Edits to a nanobody directed at a VOC domain-containing protein

The target was a VOC domain-containing protein from the Rhizobium/Agrobacterium group.

Target sequence, possibly one domain of the protein: MAFESILAGIAVADMQRARVWYSAFFDREPDRVPMATDMEWDFPGGSTVQVFKDEDRAGSSSATLVPDDLDAELARLAELGHQPKERSSGKFEVAIFEDMDGNRLVLAEPA

Starting nanobody, numbered sequentially along the chain: DVQLQASGGGSVQAGGSLRLSCVASQNVSSFRTAGWYRQVPGSQRERVALIYRARAYYAGSVEGRFTISRDNAKNSIYLQMNNLKPEDSAVYYCRAKLNGKYWGQGTQVTVSS

Co-folded model of the target and the binder:
Amino acid sequence: MAFESILAGIAVADMQRARVWYSAFFDREPDRVPMATDMEWDFPGGSTVQVFKDEDRAGSSSATLVPDDLDAELARLAELGHQPKERSSGKFEVAIFEDMDGNRLVLAEPA
Amino acid sequence: DVQLQASGGGSVQAGGSLRLSCVASQNVSSFRTAGWYRQVPGSQRERVALIYRARAYYAGSVEGRFTISRDNAKNSIYLQMNNLKPEDSAVYYCRAKLNGKYWGQGTQVTVSS
């Protein structure tokens, strides 16, 4: 296999605001801050979310996250004041959040 | 496969208390989540209380009145419901998540004025 892992990139306008937002959303601080314009969170199975500064692309990114229990995460996020912008049901239960720049965080779980 | 057996429902006057119990066929300490949901006919099931990553989360309408707990020795999950109101009337279901989602059968709670 030629590729061993993946990083999902999310472009943001302000790294300090993004750090606050994503640390609350992921319920932990970044695993790495390789440079002032890049923060990374690692997930089981070798995937990574990379939040990086790019003012021209801020708000245009999307990532799909598979929570260990969608409804439980919705309960946690609601206590933090985060409500999904969209919900849908079907083959998957889906909840879509927007970060402070309008990037889409899609939480999905098989129904 | 996980089997959940819910019990403890019944009829009570407003201001009363009930304790729901959910006995699991597997060790409850292994569940990623354990919780209680309720449903009124014609509505979706709504989250009442759950334990997730060592914290309890409650619906706003029951906070301060209901308490969820886990007893690993009895393989059970409990919902203590105090100061019951007519709007708490519903069928209550216990739920657990391990590798999949598992539901108990419902137990009816009826609160009269």
């Amino acid at each position: 296999m030629a590729f061993e892992s993946i990083l999902a990139g999310i472009a943001v306008a302000d790294m300090q605001r993004a750090r606050v937002w994503y640390s609350a959303f992921f319920d932990r601080e970044p695993d790495r801050v390789p440079m002032a314009t890049d923060m990374e969170w690692d997930f089981p199975g070798g995937s990574t979310v990379q939040v990086f500064k790019d003012e021209d692309r801020a708000g245009s990114s999307s990532a799909t996250l598979v929570p260990d229990d969608l409804d439980a995460e919705l309960a946690r996020l609601a206590e933090l004041g985060h409500q999904p912008k969209e919900r849908s049901s079907g083959k998957f239960e889906v909840a879509i959040f927007e970060d402070m720049d309008g990037n889409r965080l899609v939480l999905a779980e098989p129904a | 496969d996980v089997q959940l057996q819910a019990s403890g429902g019944g009829s009570v006057q407003a201001g009363g208390s009930l304790r729901l119990s959910c006995v699991a066929s597997q060790n409850v300490s292994s569940f990623r989540t354990a919780g209680w949901y309720r449903q009124v006919p014609g509505s979706q099931r709504e989250r009442v209380a759950l334990i997730y990553r060592a914290r309890a989360y409650y619906a706003g309408s029951v906070e301060g009145r209901f308490t969820i707990s886990r007893d690993n020795a009895k393989n059970s999950i409990y919902l203590q419901m105090n100061n019951l109101k007519p709007e708490d009337s519903a069928v209550y279901y216990c739920r657990a998540k391990l590798n999949g989602k598992y539901w108990g059968q419902g137990t009816q709670v009826t609160v009269s004025s």

All structures and effects were computed rather than measured, with each outcome obtained by comparing interface scores between predicted complexes.

Round 1 put proline in place of Arg32, in the binder's CDR1. Predicted affinity was essentially unchanged, and the starting design remained the incumbent. Arginine and proline each only grazed the target's Asp68, so the positive charge appeared to contribute little in this background.

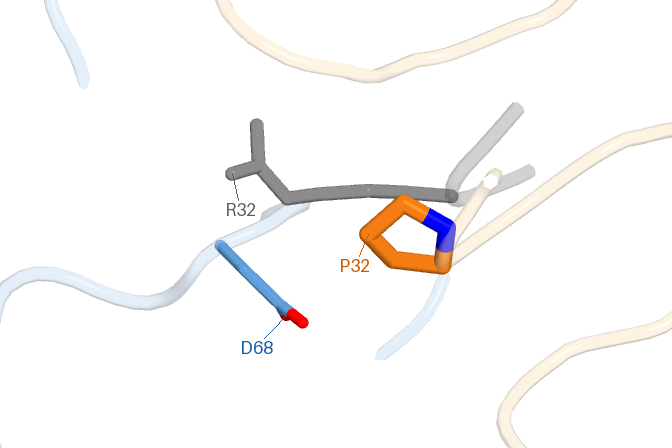
Proline in place of Arg32 near Asp68, with the old side chain gray, the new one orange and the target's residues blue. Dashes in these pictures mark polar contacts in a single prediction; a bond that most other predictions lack is treated as absent in the text.

Round 2 tested valine in place of Tyr52 in CDR2, which was predicted to impair binding severely. The tyrosine had hydrogen-bonded to the target's Asp68 and Glu73 and packed against both, as well as Ala72. The variant could not be placed reliably, probably because valine has neither the reach of the ring nor a hydroxyl. The edit was discarded.

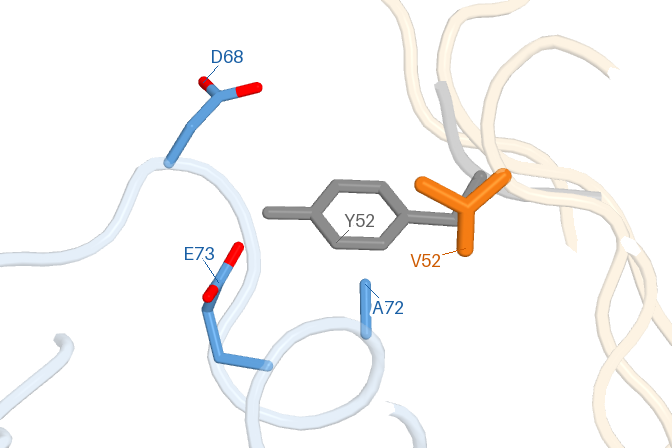
Valine in place of Tyr52, with the target's Asp68, Ala72 and Glu73.

Round 3 combined proline in place of Arg32 with arginine in place of Gly100 in CDR3. The pair was about level with the incumbent by the score and was not kept. Pro32 again brushed the target's Asp68, and neither residue at position 100 held a steady contact. The binder's Thr33 gained packing against the target's Ala72, without evident benefit.

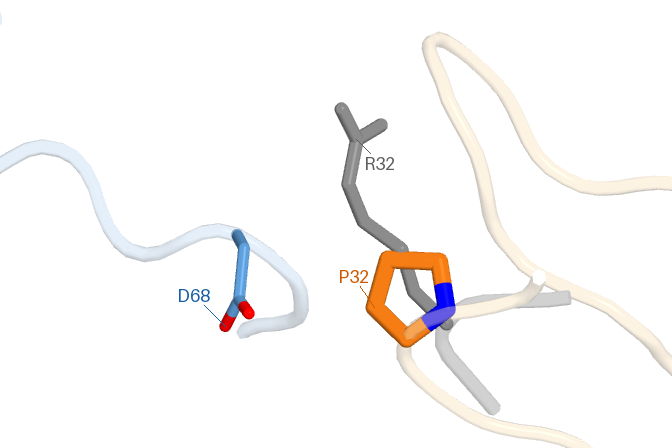
Proline in place of Arg32, beside the target's Asp68.

In round 4, proline in place of Leu50 in CDR2 accompanied aspartate in place of Arg95 in CDR3. Predicted affinity decreased sharply, and the incumbent stood. Leu50 had packed on the target's Ala72 and Arg95 had formed a salt bridge with its Asp69, whereas the variant had no dependable pose. Proline could have distorted the backbone and aspartate could have repelled Asp69, but the two effects were not separated.

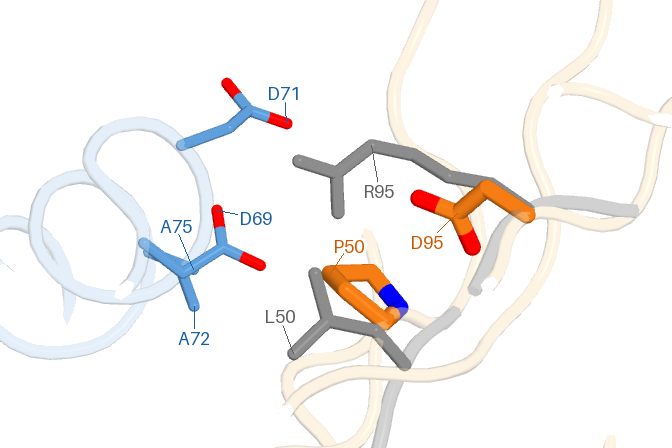
Proline in place of Leu50 and aspartate in place of Arg95, laid onto the earlier pose with the target's Asp69, Asp71, Ala72 and Ala75.

Round 5 introduced lysine in place of Tyr57 in CDR2. The variant was far inferior by the score and was rejected. Tyr57 had lain against Ala75, Arg76 and Glu79 on a target helix, and with lysine the binding mode became uncertain. A flexible chain presumably covered this surface less well than a broad ring, and its charge may have been unwelcome beside Arg76.

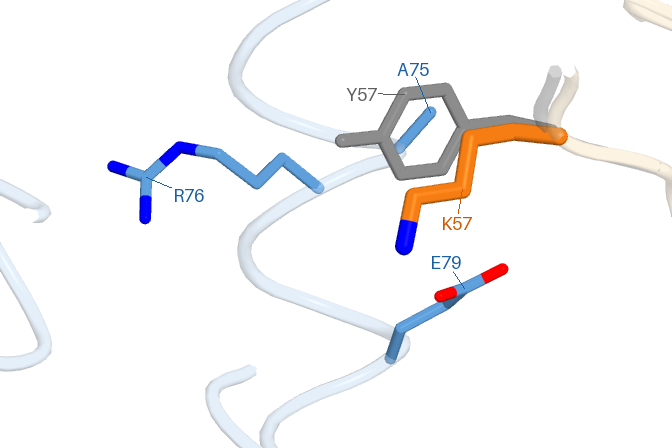
Lysine in place of Tyr57, laid onto the earlier pose with the target's Ala75, Arg76 and Glu79.

Round 6 paired glycine in place of Arg32 with leucine in place of Tyr57. Together they were predicted to impair binding, and neither was retained. Gly32 lost the marginal contact with the target's Asp68, while Leu57 still packed on Ala75, Arg76 and Glu79. However, the binder's Tyr52 stopped packing on Asp68, and its Arg55 came close to the like-charged target Arg76. These shifts may have accounted for the loss.

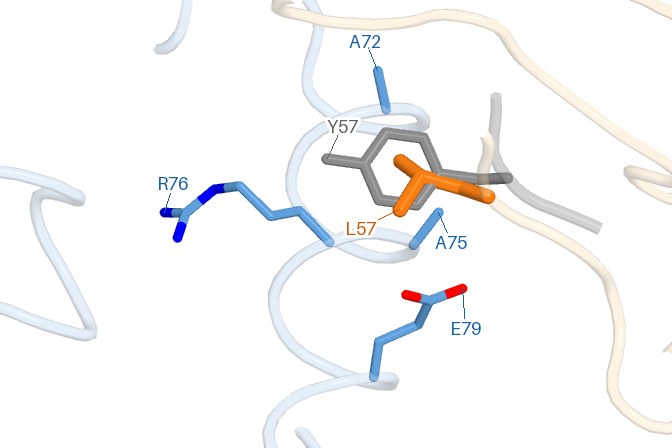
Leucine in place of Tyr57, with the target's Ala72, Ala75, Arg76 and Glu79.

Round 7 repeated leucine in place of Tyr57, now with glutamine in place of Arg95. This variant was inferior by the score and was dropped. Leu57 reached the target's Ala75 and Arg76 but not Glu79, and neutral Gln95 lost the salt bridge to Asp69, which the binder's Lys97 took up. In the framework, Tyr37 lost its packing and Arg47 its salt bridge, both with the target's Asp71. The binder's Arg55 again approached Arg76, so the cost was probably spread over several sites.

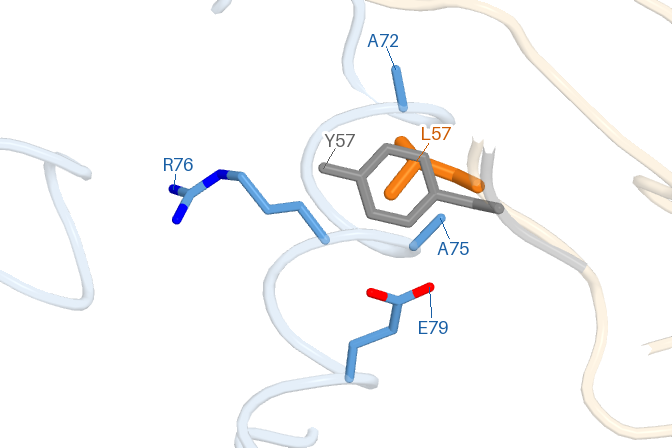
Leucine in place of Tyr57, facing the target's Ala72, Ala75, Arg76 and Glu79.

Round 8 placed aspartate in place of Thr33 in CDR1 and glycine in place of Tyr52. A large decrease in predicted affinity followed, leaving the incumbent unchanged. Thr33 had hydrogen-bonded to and packed on the target's Asp69, where a second carboxylate would likely be repelled. Glycine removed the side chain that had spanned Asp68, Ala72 and Glu73. Either edit could explain why no credible pose emerged.

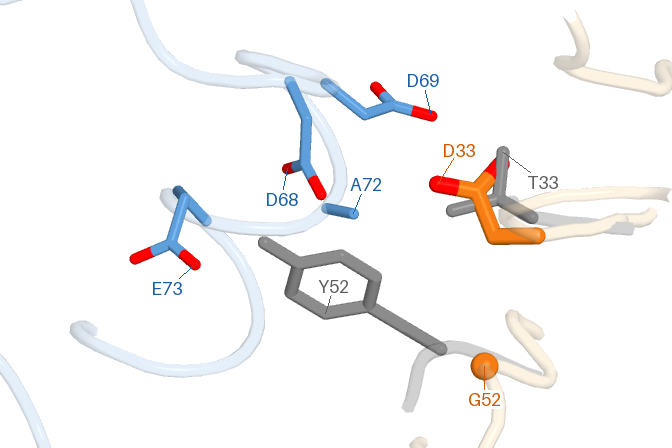
Glycine in place of Tyr52 and aspartate in place of Thr33, laid onto the earlier pose with the target's Asp68, Asp69, Ala72 and Glu73.

Round 9 made two CDR2 edits, glycine in place of Ala54 and glutamate in place of Ala56. The pair was predicted to improve binding, and the variant became the incumbent. Neither alanine had touched the target consistently, nor did Gly54, and Glu56 only skimmed the target's Glu79. The contacts did not explain the gain. An effect on loop shape was possible, but neither edit could be credited alone.

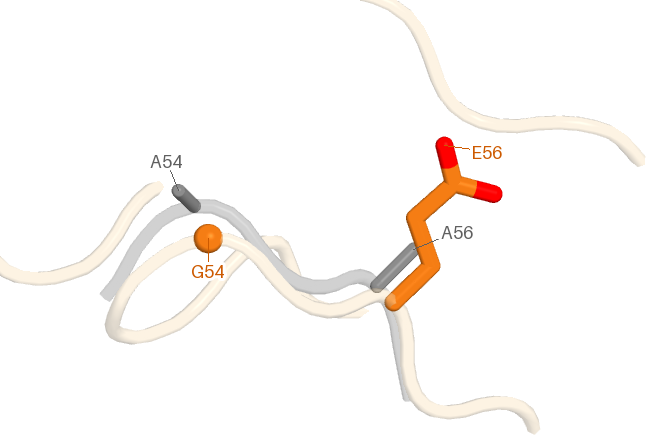
Glutamate in place of Ala56 and glycine in place of Ala54, with no target residue close enough to be drawn.

Round 10 examined glutamate in place of Arg53 in CDR2 with glutamine in place of Tyr57. Predicted affinity decreased steeply, and both were discarded. In the incumbent, Arg53 had only lightly touched the target's Asp68 and Glu73, but a glutamate there would face two like charges. Glutamine also removed the ring that covered Ala75, Arg76 and Glu79. The resulting pose was too uncertain to distinguish these explanations.

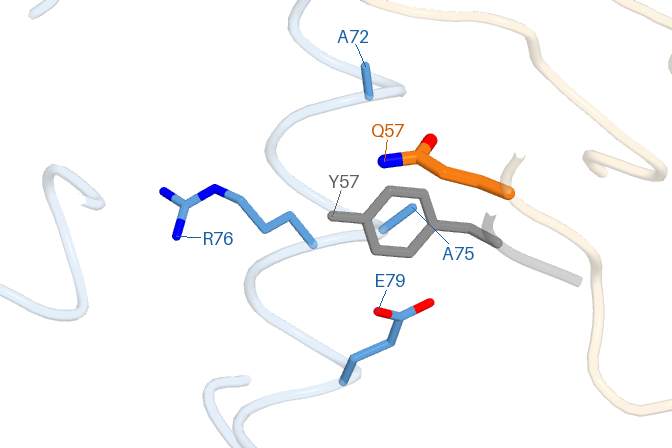
Glutamine in place of Tyr57, with the target's Ala72, Ala75, Arg76 and Glu79.

Round 11 used leucine in place of Thr33 and histidine in place of Tyr52. By the score, the result was far inferior, and it was not kept. Leu33 packed on the target's Asp69 but could not supply threonine's hydrogen bond. His52 retained a hydrogen bond to Asp68 and packing on Ala72, but lost Glu73 entirely. The binder's Arg47 also lost its backbone hydrogen bond and salt bridge to the target's Asp71. New salt bridges from the binder's Arg95 to Asp71 and Lys97 to Asp69 evidently did not compensate.

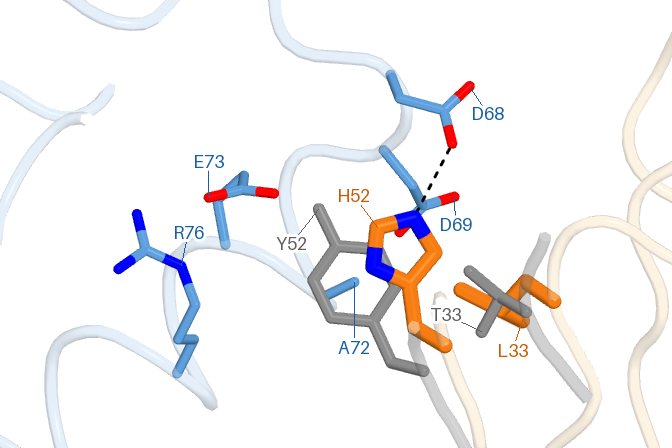
Histidine in place of Tyr52 and leucine in place of Thr33, with the target's Asp68, Asp69, Ala72, Glu73 and Arg76.

Round 12 combined arginine in place of Tyr52 with glutamate in place of Lys97 in CDR3. The edits were predicted to impair binding greatly and were rejected. Lys97 had hydrogen-bonded to the backbone of the target's Asp68 and packed on Asp69, a setting likely to disfavor glutamate. Arginine suited the acidic partners of Tyr52 in charge, though perhaps not in shape. No trustworthy pose was obtained.

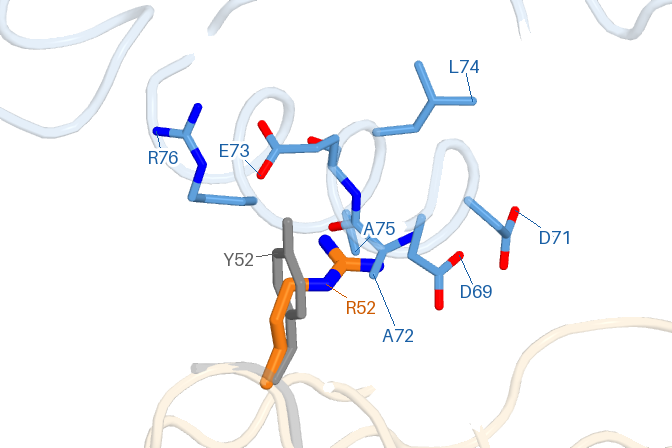
Arginine in place of Tyr52, laid onto the earlier pose with the target's Asp69 and Asp71 through Arg76.

Round 13 tested tyrosine in place of Arg55 in CDR2. Predicted affinity decreased by a wide margin, so the arginine stayed. Its salt bridge with Asp27, in a target loop, was lost, and Tyr55 found no stable partner. The binder's Arg53 paired with Asp27 instead, which suggested that the source of this bridge mattered as well as its presence.

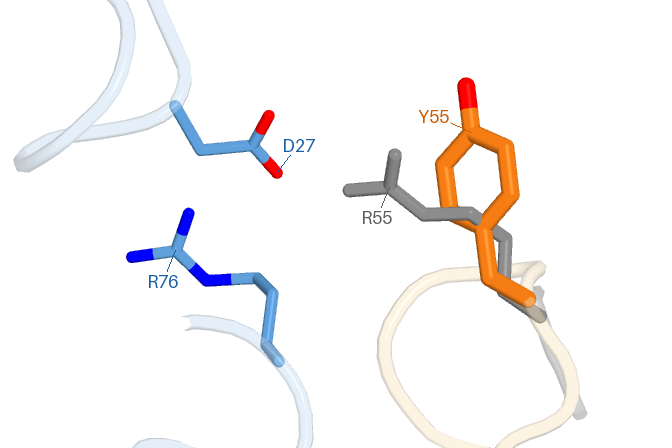
Tyrosine in place of Arg55, with the target's Asp27 and Arg76.

Round 14 returned to proline in place of Arg32 and arginine in place of Gly100, now alongside Gly54 and Glu56. The variant was superior by the score and became the incumbent. The contacts offered no explanation: Arg32 had packed on and formed a salt bridge with the target's Asp68 in this background, Pro32 merely grazed it, and position 100 remained without a steady partner. The contrast with round 3 suggested that the pair's effect depended on the CDR2 sequence.

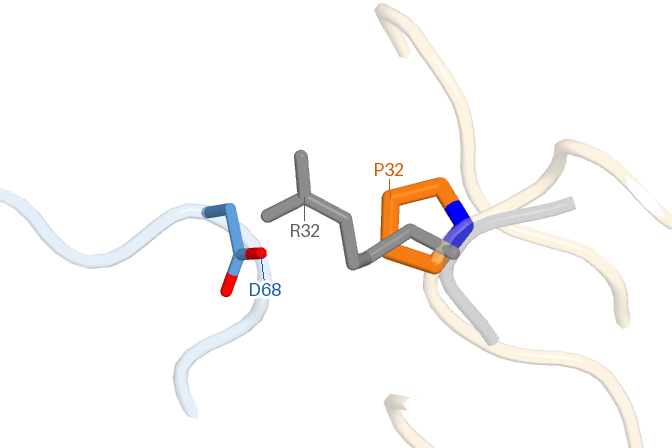
Proline in place of Arg32, near the target's Asp68.

Round 15 introduced asparagine in place of Arg53 and lysine in place of Arg55. The pair was predicted to impair binding substantially and was set aside. The arginines had formed salt bridges with the target's Asp68 and Asp27, respectively, and neither replacement held a contact. Lysine preserved the charge, so the reach or branched tip of arginine may have mattered, although the accompanying edit left this unresolved.

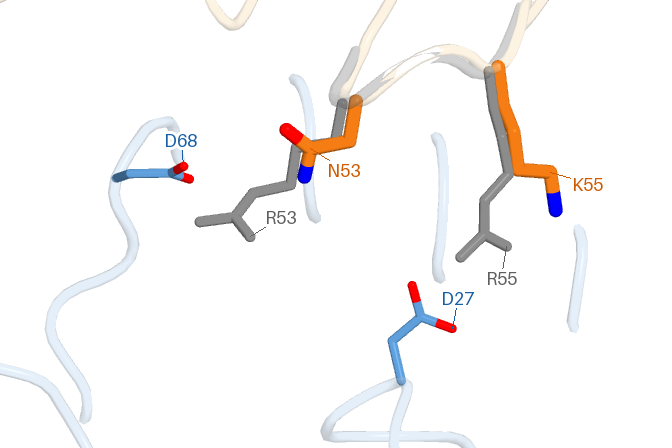
Lysine in place of Arg55 and asparagine in place of Arg53, with the target's Asp27 and Asp68.

Round 16 put arginine in place of both Thr33 and Leu50. Predicted affinity decreased drastically, and the incumbent was retained. Thr33 had hydrogen-bonded to the target's Asp69 and Leu50 had rested on Ala72, but the variant lacked a well-defined pose. Despite the acidic surroundings, two long, charged side chains probably did not fit these close contacts.

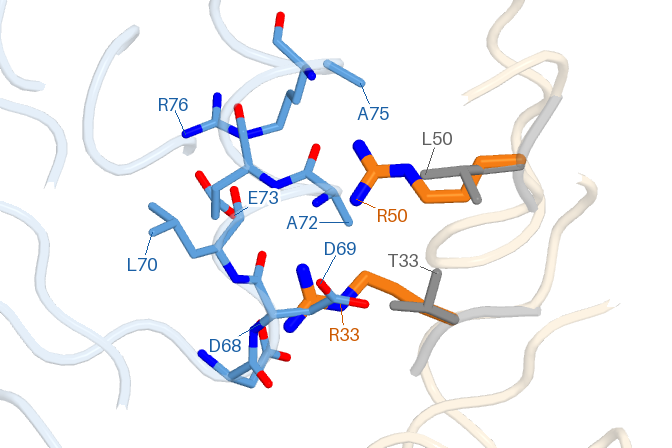
Arginine in place of Thr33 and Leu50, laid onto the earlier pose with target residues including Asp68, Asp69, Ala72 and Glu73.

Round 17 paired threonine in place of Leu50 with isoleucine in place of Tyr57. The variant proved far inferior by the score and was discarded. The shorter, more polar Thr50 lost contact with the target's Ala72. Ile57 still packed on Ala75, Arg76 and Glu79, but the binder's Arg55 moved near Arg76, as it had in both Leu57 variants. This recurrence suggested that the tyrosine ring helped keep the two positive charges apart.

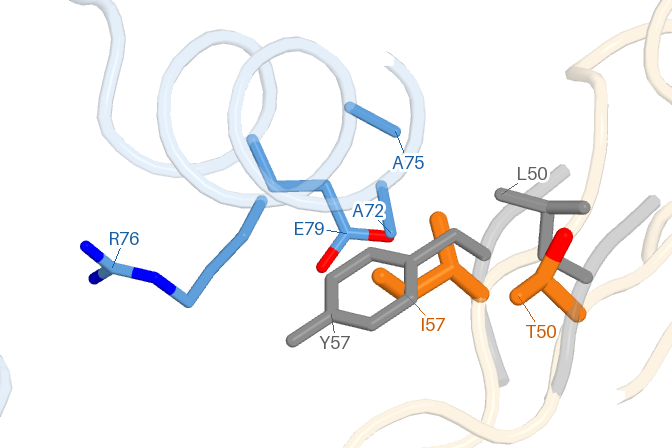
Isoleucine in place of Tyr57 and threonine in place of Leu50, with the target's Ala72, Ala75, Arg76 and Glu79.

Round 18 tried phenylalanine in place of Tyr52 and serine in place of Arg55. These edits were predicted to impair binding strongly and were not carried forward. Phe52 packed on the target's Ala72, Glu73 and Arg76 but, lacking a hydroxyl, formed neither of tyrosine's hydrogen bonds. Ser55 lost the bridge to Asp27. The binder's Arg53 left Asp68 for Asp27 and Glu73, coming close to the target's Arg76. Since editing Arg55 alone had been costly, the hydroxyl's share was uncertain.

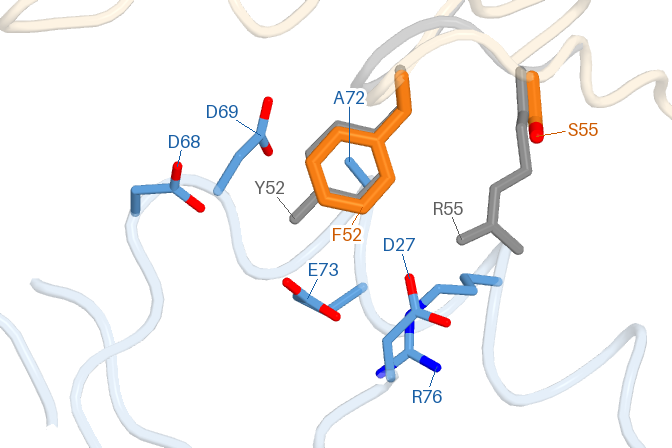
Phenylalanine in place of Tyr52 and serine in place of Arg55, with target residues including Asp27, Asp68, Glu73 and Arg76.

Round 19 tested valine in place of Ala34 in CDR1. Predicted affinity increased, and the variant became the incumbent. Neither residue made a steady target contact, so the benefit was presumably indirect. The larger side chain may have packed better within the nanobody, supporting the neighboring Thr33.

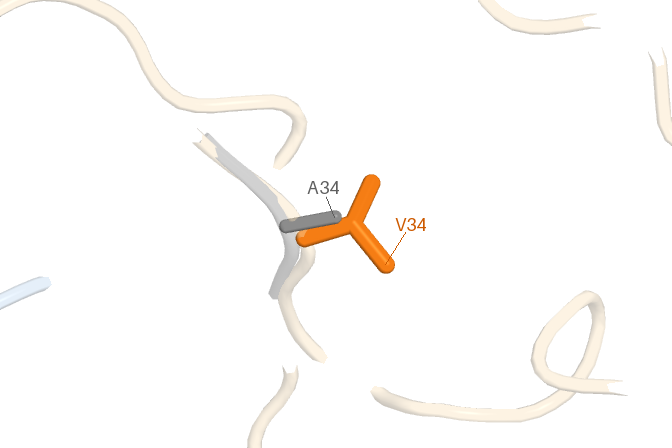
Valine in place of Ala34, with no target residue close enough to be drawn.

That variant was the best overall. It carried Pro32, Val34, Gly54, Glu56 and Arg100, had a confidently predicted interface, and was far superior to the starting design by the score.

Final sequence: DVQLQASGGGSVQAGGSLRLSCVASQNVSSFPTVGWYRQVPGSQRERVALIYRGREYYAGSVEGRFTISRDNAKNSIYLQMNNLKPEDSAVYYCRAKLNRKYWGQGTQVTVSS

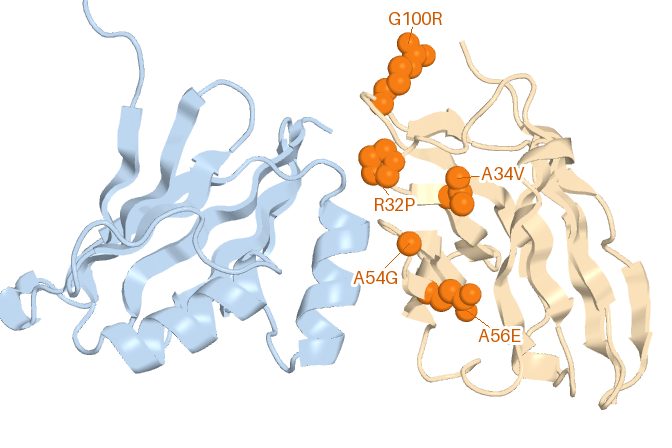
The final complex, with the target pale blue, the binder pale orange and the side chains that differ from the start as orange spheres.

Overall, the predictions favored a binder that met this largely acidic surface with well-placed positive charges and hydrogen-bond donors. The clearest evidence came from single edits at three CDR2 positions, each of which did best with its original residue. Tyr52 supplied a ring and hydroxyl across the target's Asp68, Ala72 and Glu73, Tyr57 covered the helix at Ala75, Arg76 and Glu79, and Arg55 reached Asp27.

Paired edits gave less direct support for a small hydrogen-bonding threonine at binder position 33 against Asp69 and a hydrophobic leucine at 50 against Ala72. They likewise favored basic residues at 53, 95 and 97, facing the target's Asp68 and Asp69, with Lys97 also reaching Glu109 in the final model. The binder's Tyr37 and Arg47 held the target's Asp71, and its Lys101 bridged to Glu109, but these three were never edited.

The predictions disfavored replacing either CDR2 tyrosine or Arg55, as well as variants with acids at binder positions 33, 53, 95 or 97, bulky residues at 33, or a positive charge drawn toward the target's Arg76. They favored keeping the central contacts intact and editing around them, at the rim of the interface or at positions that did not touch the target.